# Side-chain replacements in a minibinder for an archaeal pyridoxamine 5'-phosphate oxidase N-terminal domain-containing protein

Target sequence: MVKLPEEAQEMLNNEFCNKEKPLIWIATVNDGNPHLAPVCFVKVIDSDKLLIAVNFASKTMKNIQKGSKVAIGSAKYYDGYMIKGTGKIIKEGSHFEEVKNMVKERFGEKIKPQAALLVEIEEIYSLKPKPGSKRIA

Starting binder, 89 residues: SAKAERLMFEGIDILKDLKKAVLSGNEKGAVKAAKKLDKLLKKHPKVKAEFLLNFGDALDYLKEQYKSYFVPGDNEDDEGYKTLRDILQ

The predicted pose of the binder on its target:
């Protein structure tokens, strides 16, 4: 079981979509075609999961529904992290209620998420310069 | 700011109108919503940037659904499709 180091947890967390924090990007694939988009409302859960609000249908979500794995990262020069994992779309239960609360903090009642995306982290990569392998878990 | 927040919320309402029109097969409603969104965001570049950060992926998806439902062939000059493409640039 992989665990995000605390620094990676800080860089991959933007629970309330704060504009002052660096962008977090999500990559998916459909039939060899890559798709890359920014995501907001990302919460680190238990050091080994990311919980993401799904507010509208999108190619990212469609790709995941079709079985795409995900890569998620946030970086600047010489600092950052990327993870790879598997996403599950959840439309009820405590994680769904949690993303509704996350979005409500930023947008009030104007947006109700249609789902939560729960990502099990399988691989963790550091984007810091160092010799050898960049994979850290 | 309070003004930026109001404009963001207005954009969200228009996006909902666009979604409803596209999914219900209402081409004229979709074109109207797309033009309204373009007019709003064009006047306010910082709001547009934040809007597209949050909703650009969804808007791009709606553009492709619009094309699939309403645009025969590859007519790049379709009014609604052109408007949606221009917003995303």

The target is an archaeal protein containing a pyridoxamine 5'-phosphate oxidase N-terminal domain. Its site combines hydrophobic residues, including Phe56, Phe107 and Ile111, with positively charged Lys19, Lys59, Lys62, Arg106 and Lys110. The binder meets it with helices 1 and 3.

All structures and changes in binding described here are computed, not measured. Each mutant carries replacements in the binder and is compared with the reference, the best design so far, beginning with the starting binder.

## 1. Phe9 to Trp

Phe9, in helix 1, rests against target Phe107 and Lys110. What does the larger ring of Trp do here?

Result: The mutant ranks lower. Trp9 touches the same residues, so its extra bulk appears to bring no useful contact.

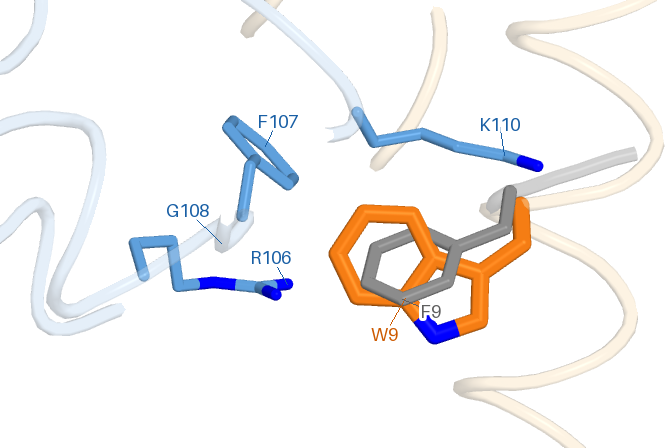
Phe9 to Trp near target Arg106, Phe107 and Lys110, with the old side chain gray, the new one orange and target residues blue. Each close-up shows one of several predicted models, with close polar atoms joined by dashes; the description keeps to bonds found in a majority of the models.

## 2. Phe9 to Gln, Ile12 to Leu, Glu50 to Gln

In helix 1, Phe9 touches target Phe107 and Lys110, and Ile12 touches Phe107 and Ile111. Glu50, in helix 3, forms salt bridges with target Lys19 and Arg106. How do these replacements fare together?

Result: A far weaker binder is expected, and it cannot be placed reliably on the target. Losing both a ring and a negative charge may be responsible, but the effects cannot be separated.

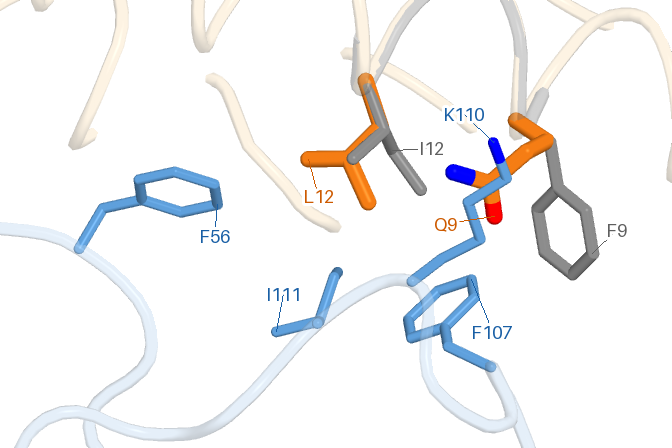
Ile12 to Leu and Phe9 to Gln, overlaid on the reference pose, with target Phe56, Phe107, Lys110 and Ile111.

## 3. Met8 to Gly

Met8, in helix 1, only grazes target Arg106 and Phe107. Does removing its side chain matter?

Result: The mutant ranks far lower, with no dependable binding pose. Such light contacts do not explain this; flexible Gly may destabilize the helix.

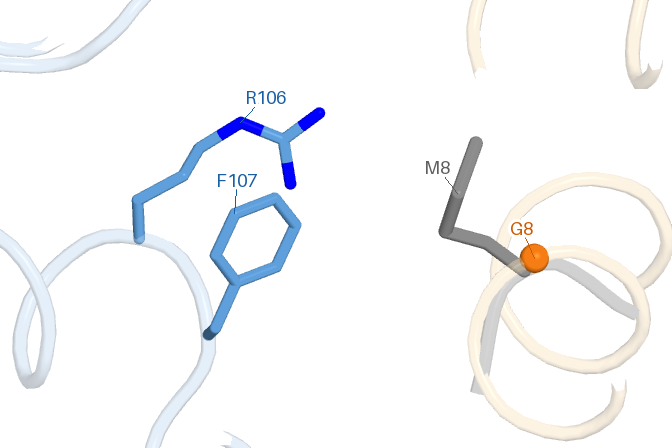
Met8 to Gly beside target Arg106 and Phe107.

## 4. Phe9 to Arg

What happens when positively charged Arg replaces the ring lying against target Phe107 and Lys110?

Result: Predicted binding is weaker, and the pose is uncertain. Arg probably matches target Phe107 less well and may be repelled by Lys110.

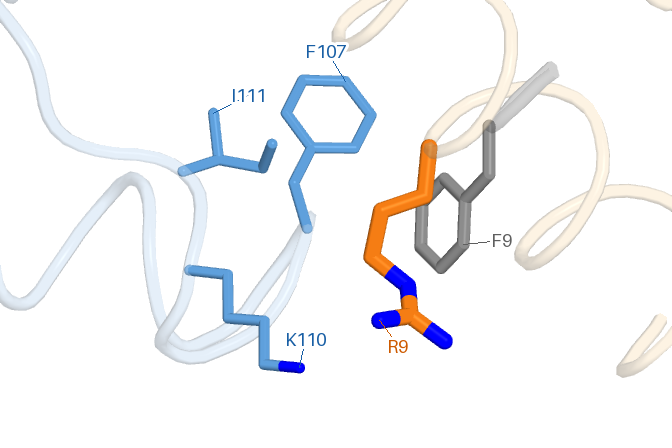
Phe9 to Arg with target Phe107, Lys110 and Ile111.

## 5. Phe9 to Tyr, Leu15 to Met, Ala58 to Phe

Phe9 contacts target Phe107 and Lys110, while Leu15 in helix 1 and Ala58 in helix 3 both touch target Phe56. What follows from adding a hydroxyl, a more flexible chain and a ring, respectively?

Result: The combination ranks far lower and has no trustworthy placement. Phe58 might crowd target Phe56, though no single replacement can be blamed.

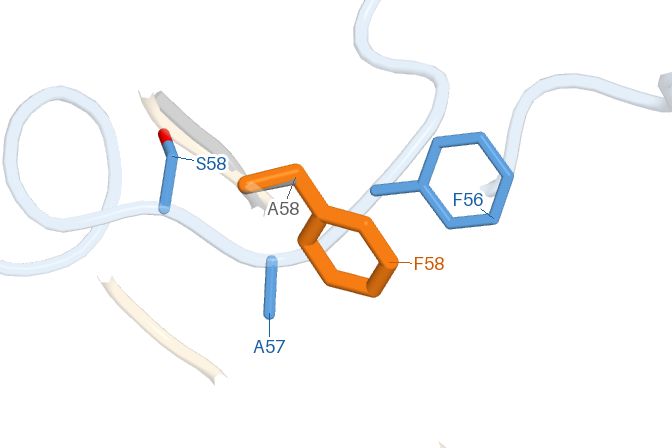
Ala58 to Phe, overlaid on the reference pose, with target Phe56, Ala57 and Ser58.

## 6. Asp57 to Lys

Asp57, in helix 3, hydrogen-bonds to target His35 and Thr60 and fits against His35, Ala37 and Ser58. What does a longer, oppositely charged side chain do?

Result: This is expected to be a much weaker binder, and its pose is unresolved. Lys cannot accept hydrogen bonds through its charged side chain and is probably too long for this spot.

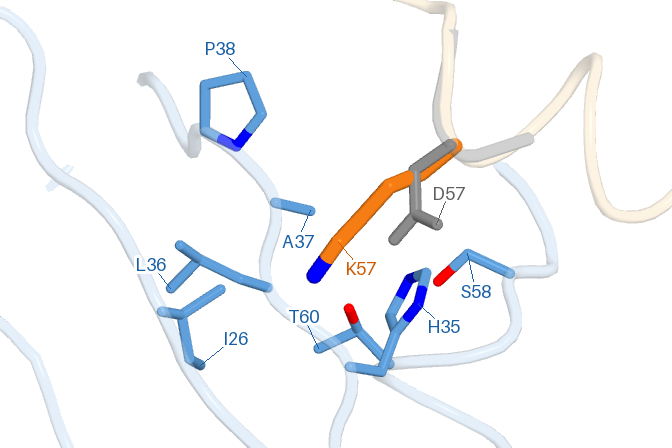
Asp57 to Lys, overlaid on the reference pose, with target His35, Ala37, Ser58 and Thr60.

## 7. Tyr61 to Ala

Tyr61, in helix 3, lies across target Ala57, Ser58, Lys59 and Lys62. How does small, helix-favoring Ala compare?

Result: It ranks far lower, without a reliable pose. A methyl group presumably cannot cover the surface that the ring spans.

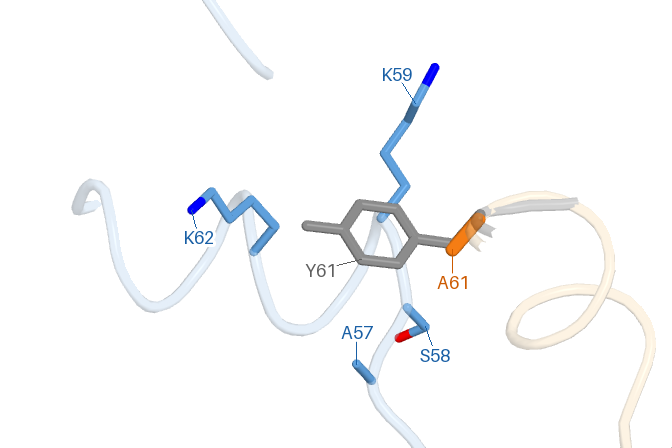
Tyr61 to Ala, overlaid on the reference pose, with target Ala57, Ser58, Lys59 and Lys62.

## 8. Ala58 to Asp

Ala58 sits against target Phe56. What is the effect of a negative charge here?

Result: Far weaker binding is predicted, and the binder's placement is uncertain. Pressing a carboxylate against a nonpolar ring likely strips away its water without supplying a partner.

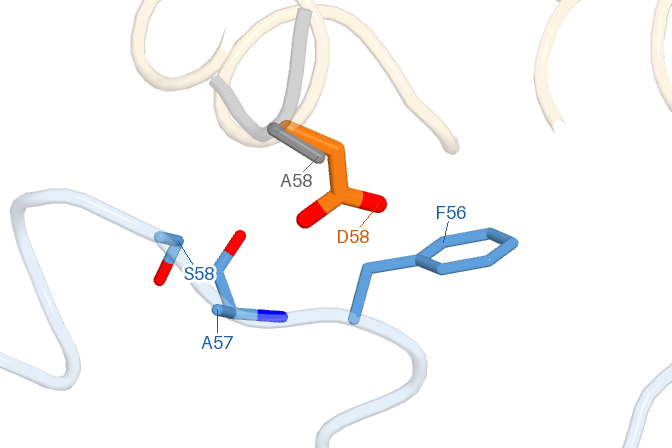
Ala58 to Asp with target Phe56, Ala57 and Ser58.

## 9. Leu53 to Ile

Leu53, in helix 3, touches target Leu23. Does moving the side chain's branch point make a difference?

Result: The mutant ranks higher and becomes the reference. Ile53 keeps target Leu23 and, in this model, also reaches Pro38, suggesting a better fit at the same size.

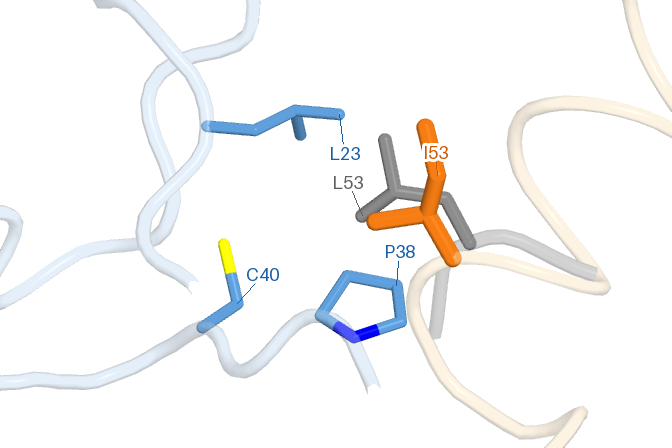
Leu53 to Ile with target Leu23, Pro38 and Cys40.

## 10. Glu5 to Asp, Phe9 to Tyr, Asp13 to Gln

Along helix 1, Glu5 forms a salt bridge with target Arg106, Phe9 touches target Phe107 and Lys110, and Asp13 pairs with that same lysine. What comes of replacing all three?

Result: The mutant ranks far below the reference, and no pose is well supported. Shortening one acid and neutralizing the other could disrupt both salt bridges, although Tyr9 may also contribute.

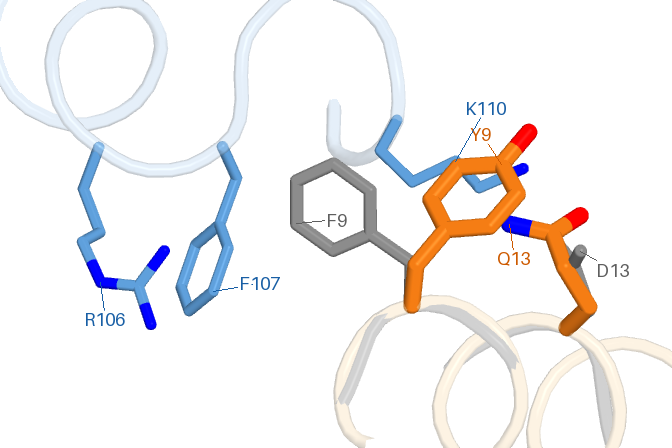
Phe9 to Tyr and Asp13 to Gln, overlaid on the reference pose, with target Arg106, Phe107 and Lys110.

## 11. Asn54 to Tyr

Asn54, in helix 3, makes only glancing contact with target Cys17, Cys40, Phe41 and Phe107. How does a large aromatic side chain fare here?

Result: A stronger binder is expected, and Tyr54 joins the reference. It settles against all those residues and target Arg106, to which it also hydrogen-bonds. The ring appears to fill a mostly hydrophobic space that Asn leaves open.

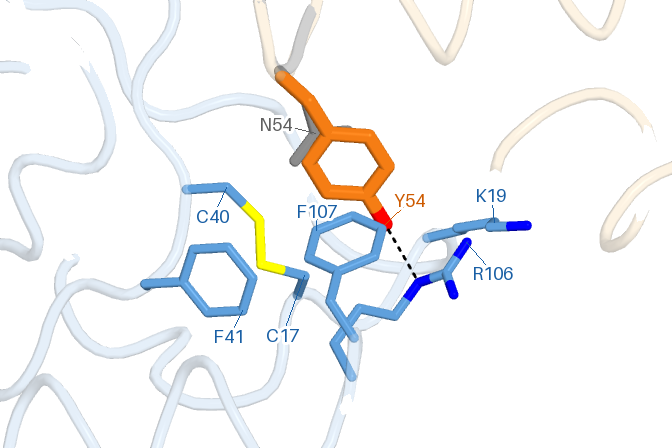
Asn54 to Tyr with target Cys17, Cys40, Phe41, Arg106 and Phe107.

## 12. Ile53 to Trp, Tyr54 to Trp, Tyr61 to Leu

Ile53 touches target Leu23, Tyr54 occupies the space by target Cys40 and Phe41, and Tyr61 covers target Ala57, Ser58, Lys59 and Lys62. What if the first two grow and the third shrinks?

Result: The ranking falls sharply, and the complex cannot be modelled with confidence. Adjacent Trp residues may be too bulky and Leu61 may cover too little, but neither effect is isolated.

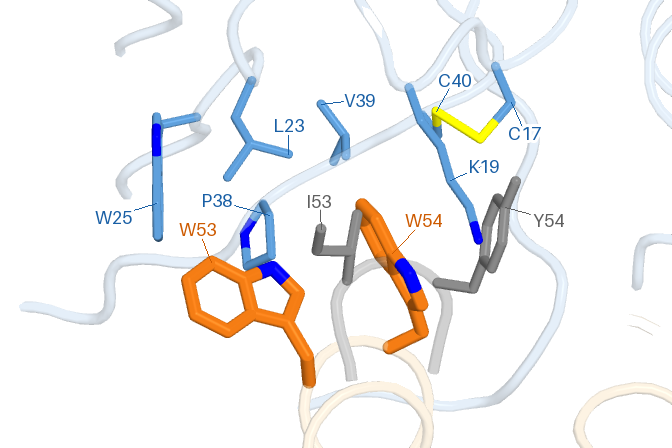
Tyr54 to Trp and Ile53 to Trp with target Cys17, Leu23, Trp25, Pro38 and Cys40.

## 13. Tyr54 to Lys

Tyr54 contacts target Cys17, Cys40, Phe41 and Phe107 and hydrogen-bonds to Arg106. How does long, flexible Lys compare?

Result: The mutant is expected to bind far more weakly and lacks a dependable pose. Lys probably loses the ring's packing while bringing positive charge close to target Arg106.

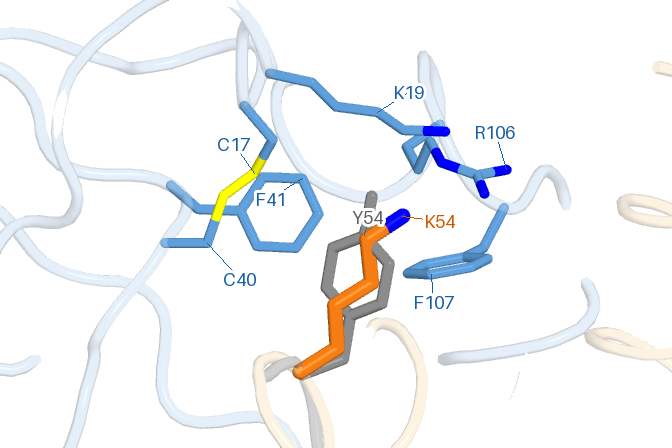
Tyr54 to Lys, overlaid on the reference pose, with target Cys17, Cys40, Phe41, Arg106 and Phe107.

## 14. Lys16 to Gln

Lys16, in helix 1, hydrogen-bonds to the backbone of target Lys110. What changes with a neutral amide?

Result: The mutant ranks about level, and the reference keeps Lys16. Gln16 preserves the hydrogen bond, suggesting that the charge is dispensable. It also touches target Phe56, and binder Tyr54 gains a hydrogen bond to the backbone of target Phe16, with no evident benefit.

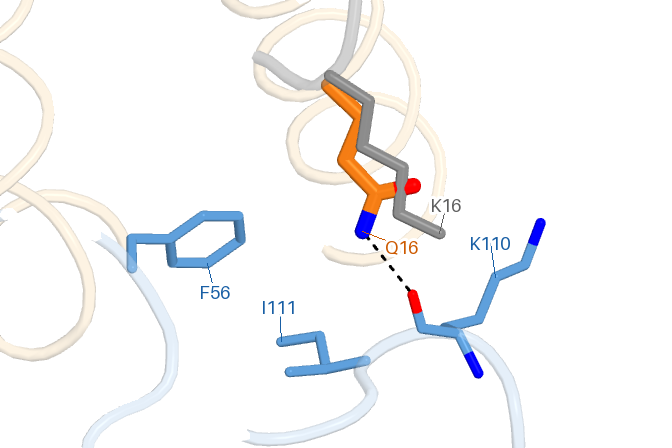
Lys16 to Gln with target Phe56, Lys110 and Ile111.

## 15. Glu64 to Asp

Glu64, in helix 3, just brushes target Lys59. What happens with the same charge on a shorter chain?

Result: It ranks higher, so Asp64 is carried forward. Asp64 forms a salt bridge with target Lys59, perhaps because the shorter chain holds its carboxylate in a better position.

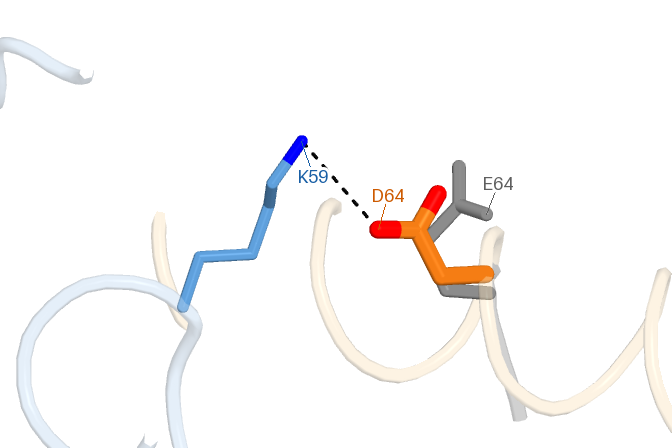
Glu64 to Asp beside target Lys59.

## 16. Leu7 to Val, Asp60 to Glu, Gln65 to Glu

Leu7 in helix 1 and Gln65 in helix 3 make no lasting target contact. Asp60, in helix 3, lies against target Lys59 and forms a salt bridge with it. How does this combination rank?

Result: It ranks higher, and all three replacements enter the reference. Glu60 still touches target Lys59 but loses the salt bridge, Val7 and Glu65 have no consistent target partner, and binder Lys16 gains contact with target Phe56. These contacts do not clearly explain the gain; extra negative charge may suit the positive site.

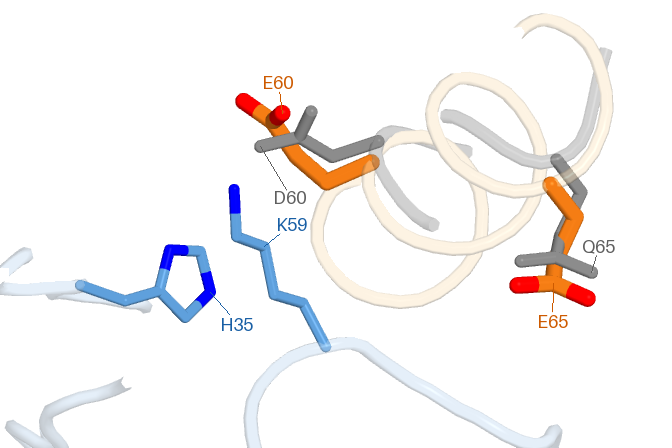
Asp60 to Glu and Gln65 to Glu with target His35 and Lys59.

## 17. Ile12 to Ser

Ile12 now nestles against target Phe107, Lys110 and Ile111. What does small, polar Ser do there?

Result: A weaker binder is expected. Ser12 scarcely reaches target Ile111, so lost hydrophobic packing is the likely cause. Binder Phe9 picks up contact with that residue, but Asp13 loses its salt bridge to target Lys110 and Tyr61 its contact with target Lys62.

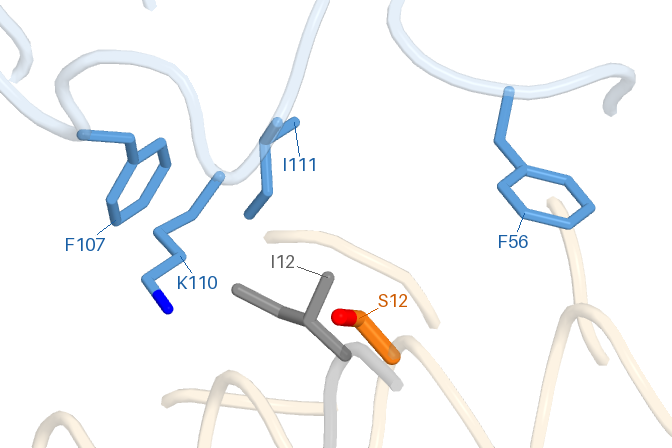
Ile12 to Ser with target Phe56, Phe107, Lys110 and Ile111.

## 18. Ala58 to Arg

Ala58 presents a methyl group to target Phe56. How does a long, positively charged side chain fare?

Result: The mutant ranks far lower. Arg58 contacts target Asn55 instead, and binder Leu15, Lys16 and Phe55 all lose their packing against target Phe56. The large side chain seems to disrupt the whole cluster around that ring.

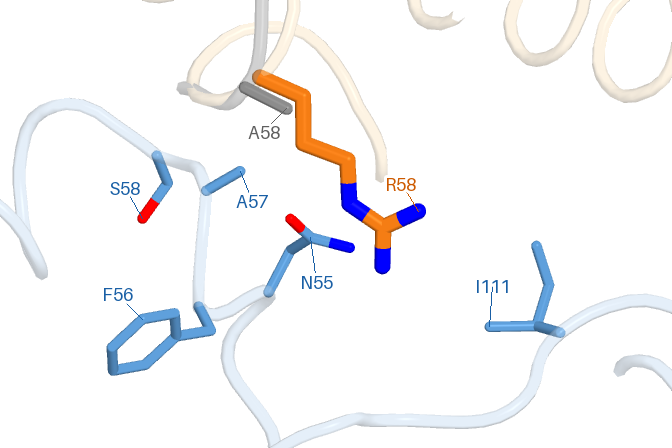
Ala58 to Arg with target Asn55, Phe56, Ala57, Ser58 and Ile111.

## 19. Glu5 to Gln, Ile12 to Met, Glu60 to Gln

Glu5 pairs with target Arg106, Ile12 contacts target Phe107, Lys110 and Ile111, and Glu60 touches target Lys59. What follows from neutralizing both acids and replacing Ile with unbranched Met?

Result: The mutant ranks lower. Gln5 has a hydrogen bond in place of the salt bridge, and Met12 retains only target Phe107. These losses may outweigh the new contacts: Gln60 adds target His35, Met8 settles against target Phe107, and Glu65 forms a salt bridge with target Lys62. Each replacement's share is unknown.

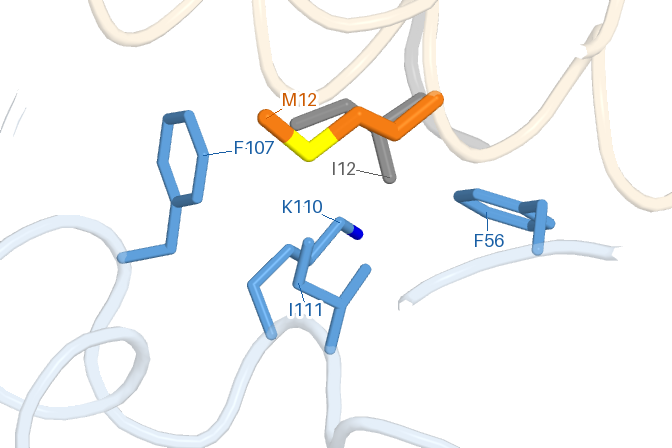
Ile12 to Met with target Phe56, Phe107, Lys110 and Ile111.

## What this target wants from a binder

The best design overall is mutant 16, which has a confidently predicted interface and is expected to be a far stronger binder than the start. It carries Leu7 to Val, Leu53 to Ile, Asn54 to Tyr, Asp60 to Glu, Glu64 to Asp and Gln65 to Glu.

Final sequence: SAKAERVMFEGIDILKDLKKAVLSGNEKGAVKAAKKLDKLLKKHPKVKAEFLIYFGDALEYLKDEYKSYFVPGDNEDDEGYKTLRDILQ

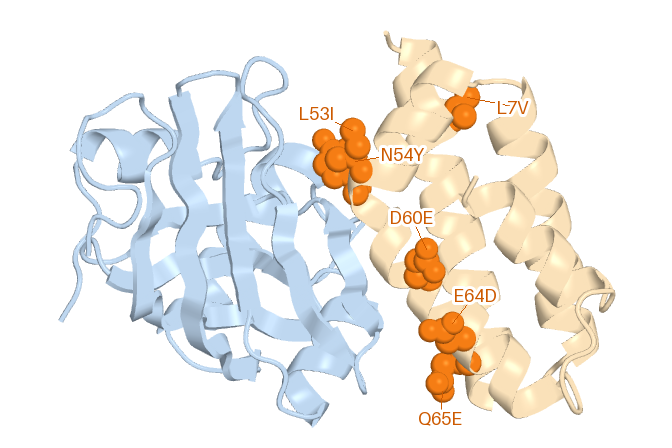
The final complex, with the target pale blue, the binder pale orange and side chains that differ from the start as orange spheres.

The predictions favor a closely fitted hydrophobic center. Binder Phe9, Ile12, Leu15 and Phe55 cover target Phe56, Phe107 and Ile111, with small, nonpolar Ala58 leaving room for the Phe56 ring. Along helix 3, they favor branched Ile53 against target Leu23, aromatic Tyr54 by target Cys40 and Phe41, and Tyr61 across target Ala57 through Lys59.

Around that center, they favor acidic side chains: Asp57 for hydrogen bonds to target His35 and Thr60, and Asp64 for target Lys59. Binder Glu5, Asp13 and Glu50 also pair with positive target residues, though their replacements appear only in combinations. Binder position 16 accepts Lys or Gln.

The predictions disfavor Gly at binder position 8, Trp or Arg at 9, small side chains at 12 and 61, Lys at 54 or 57, and a charged residue of either sign at 58.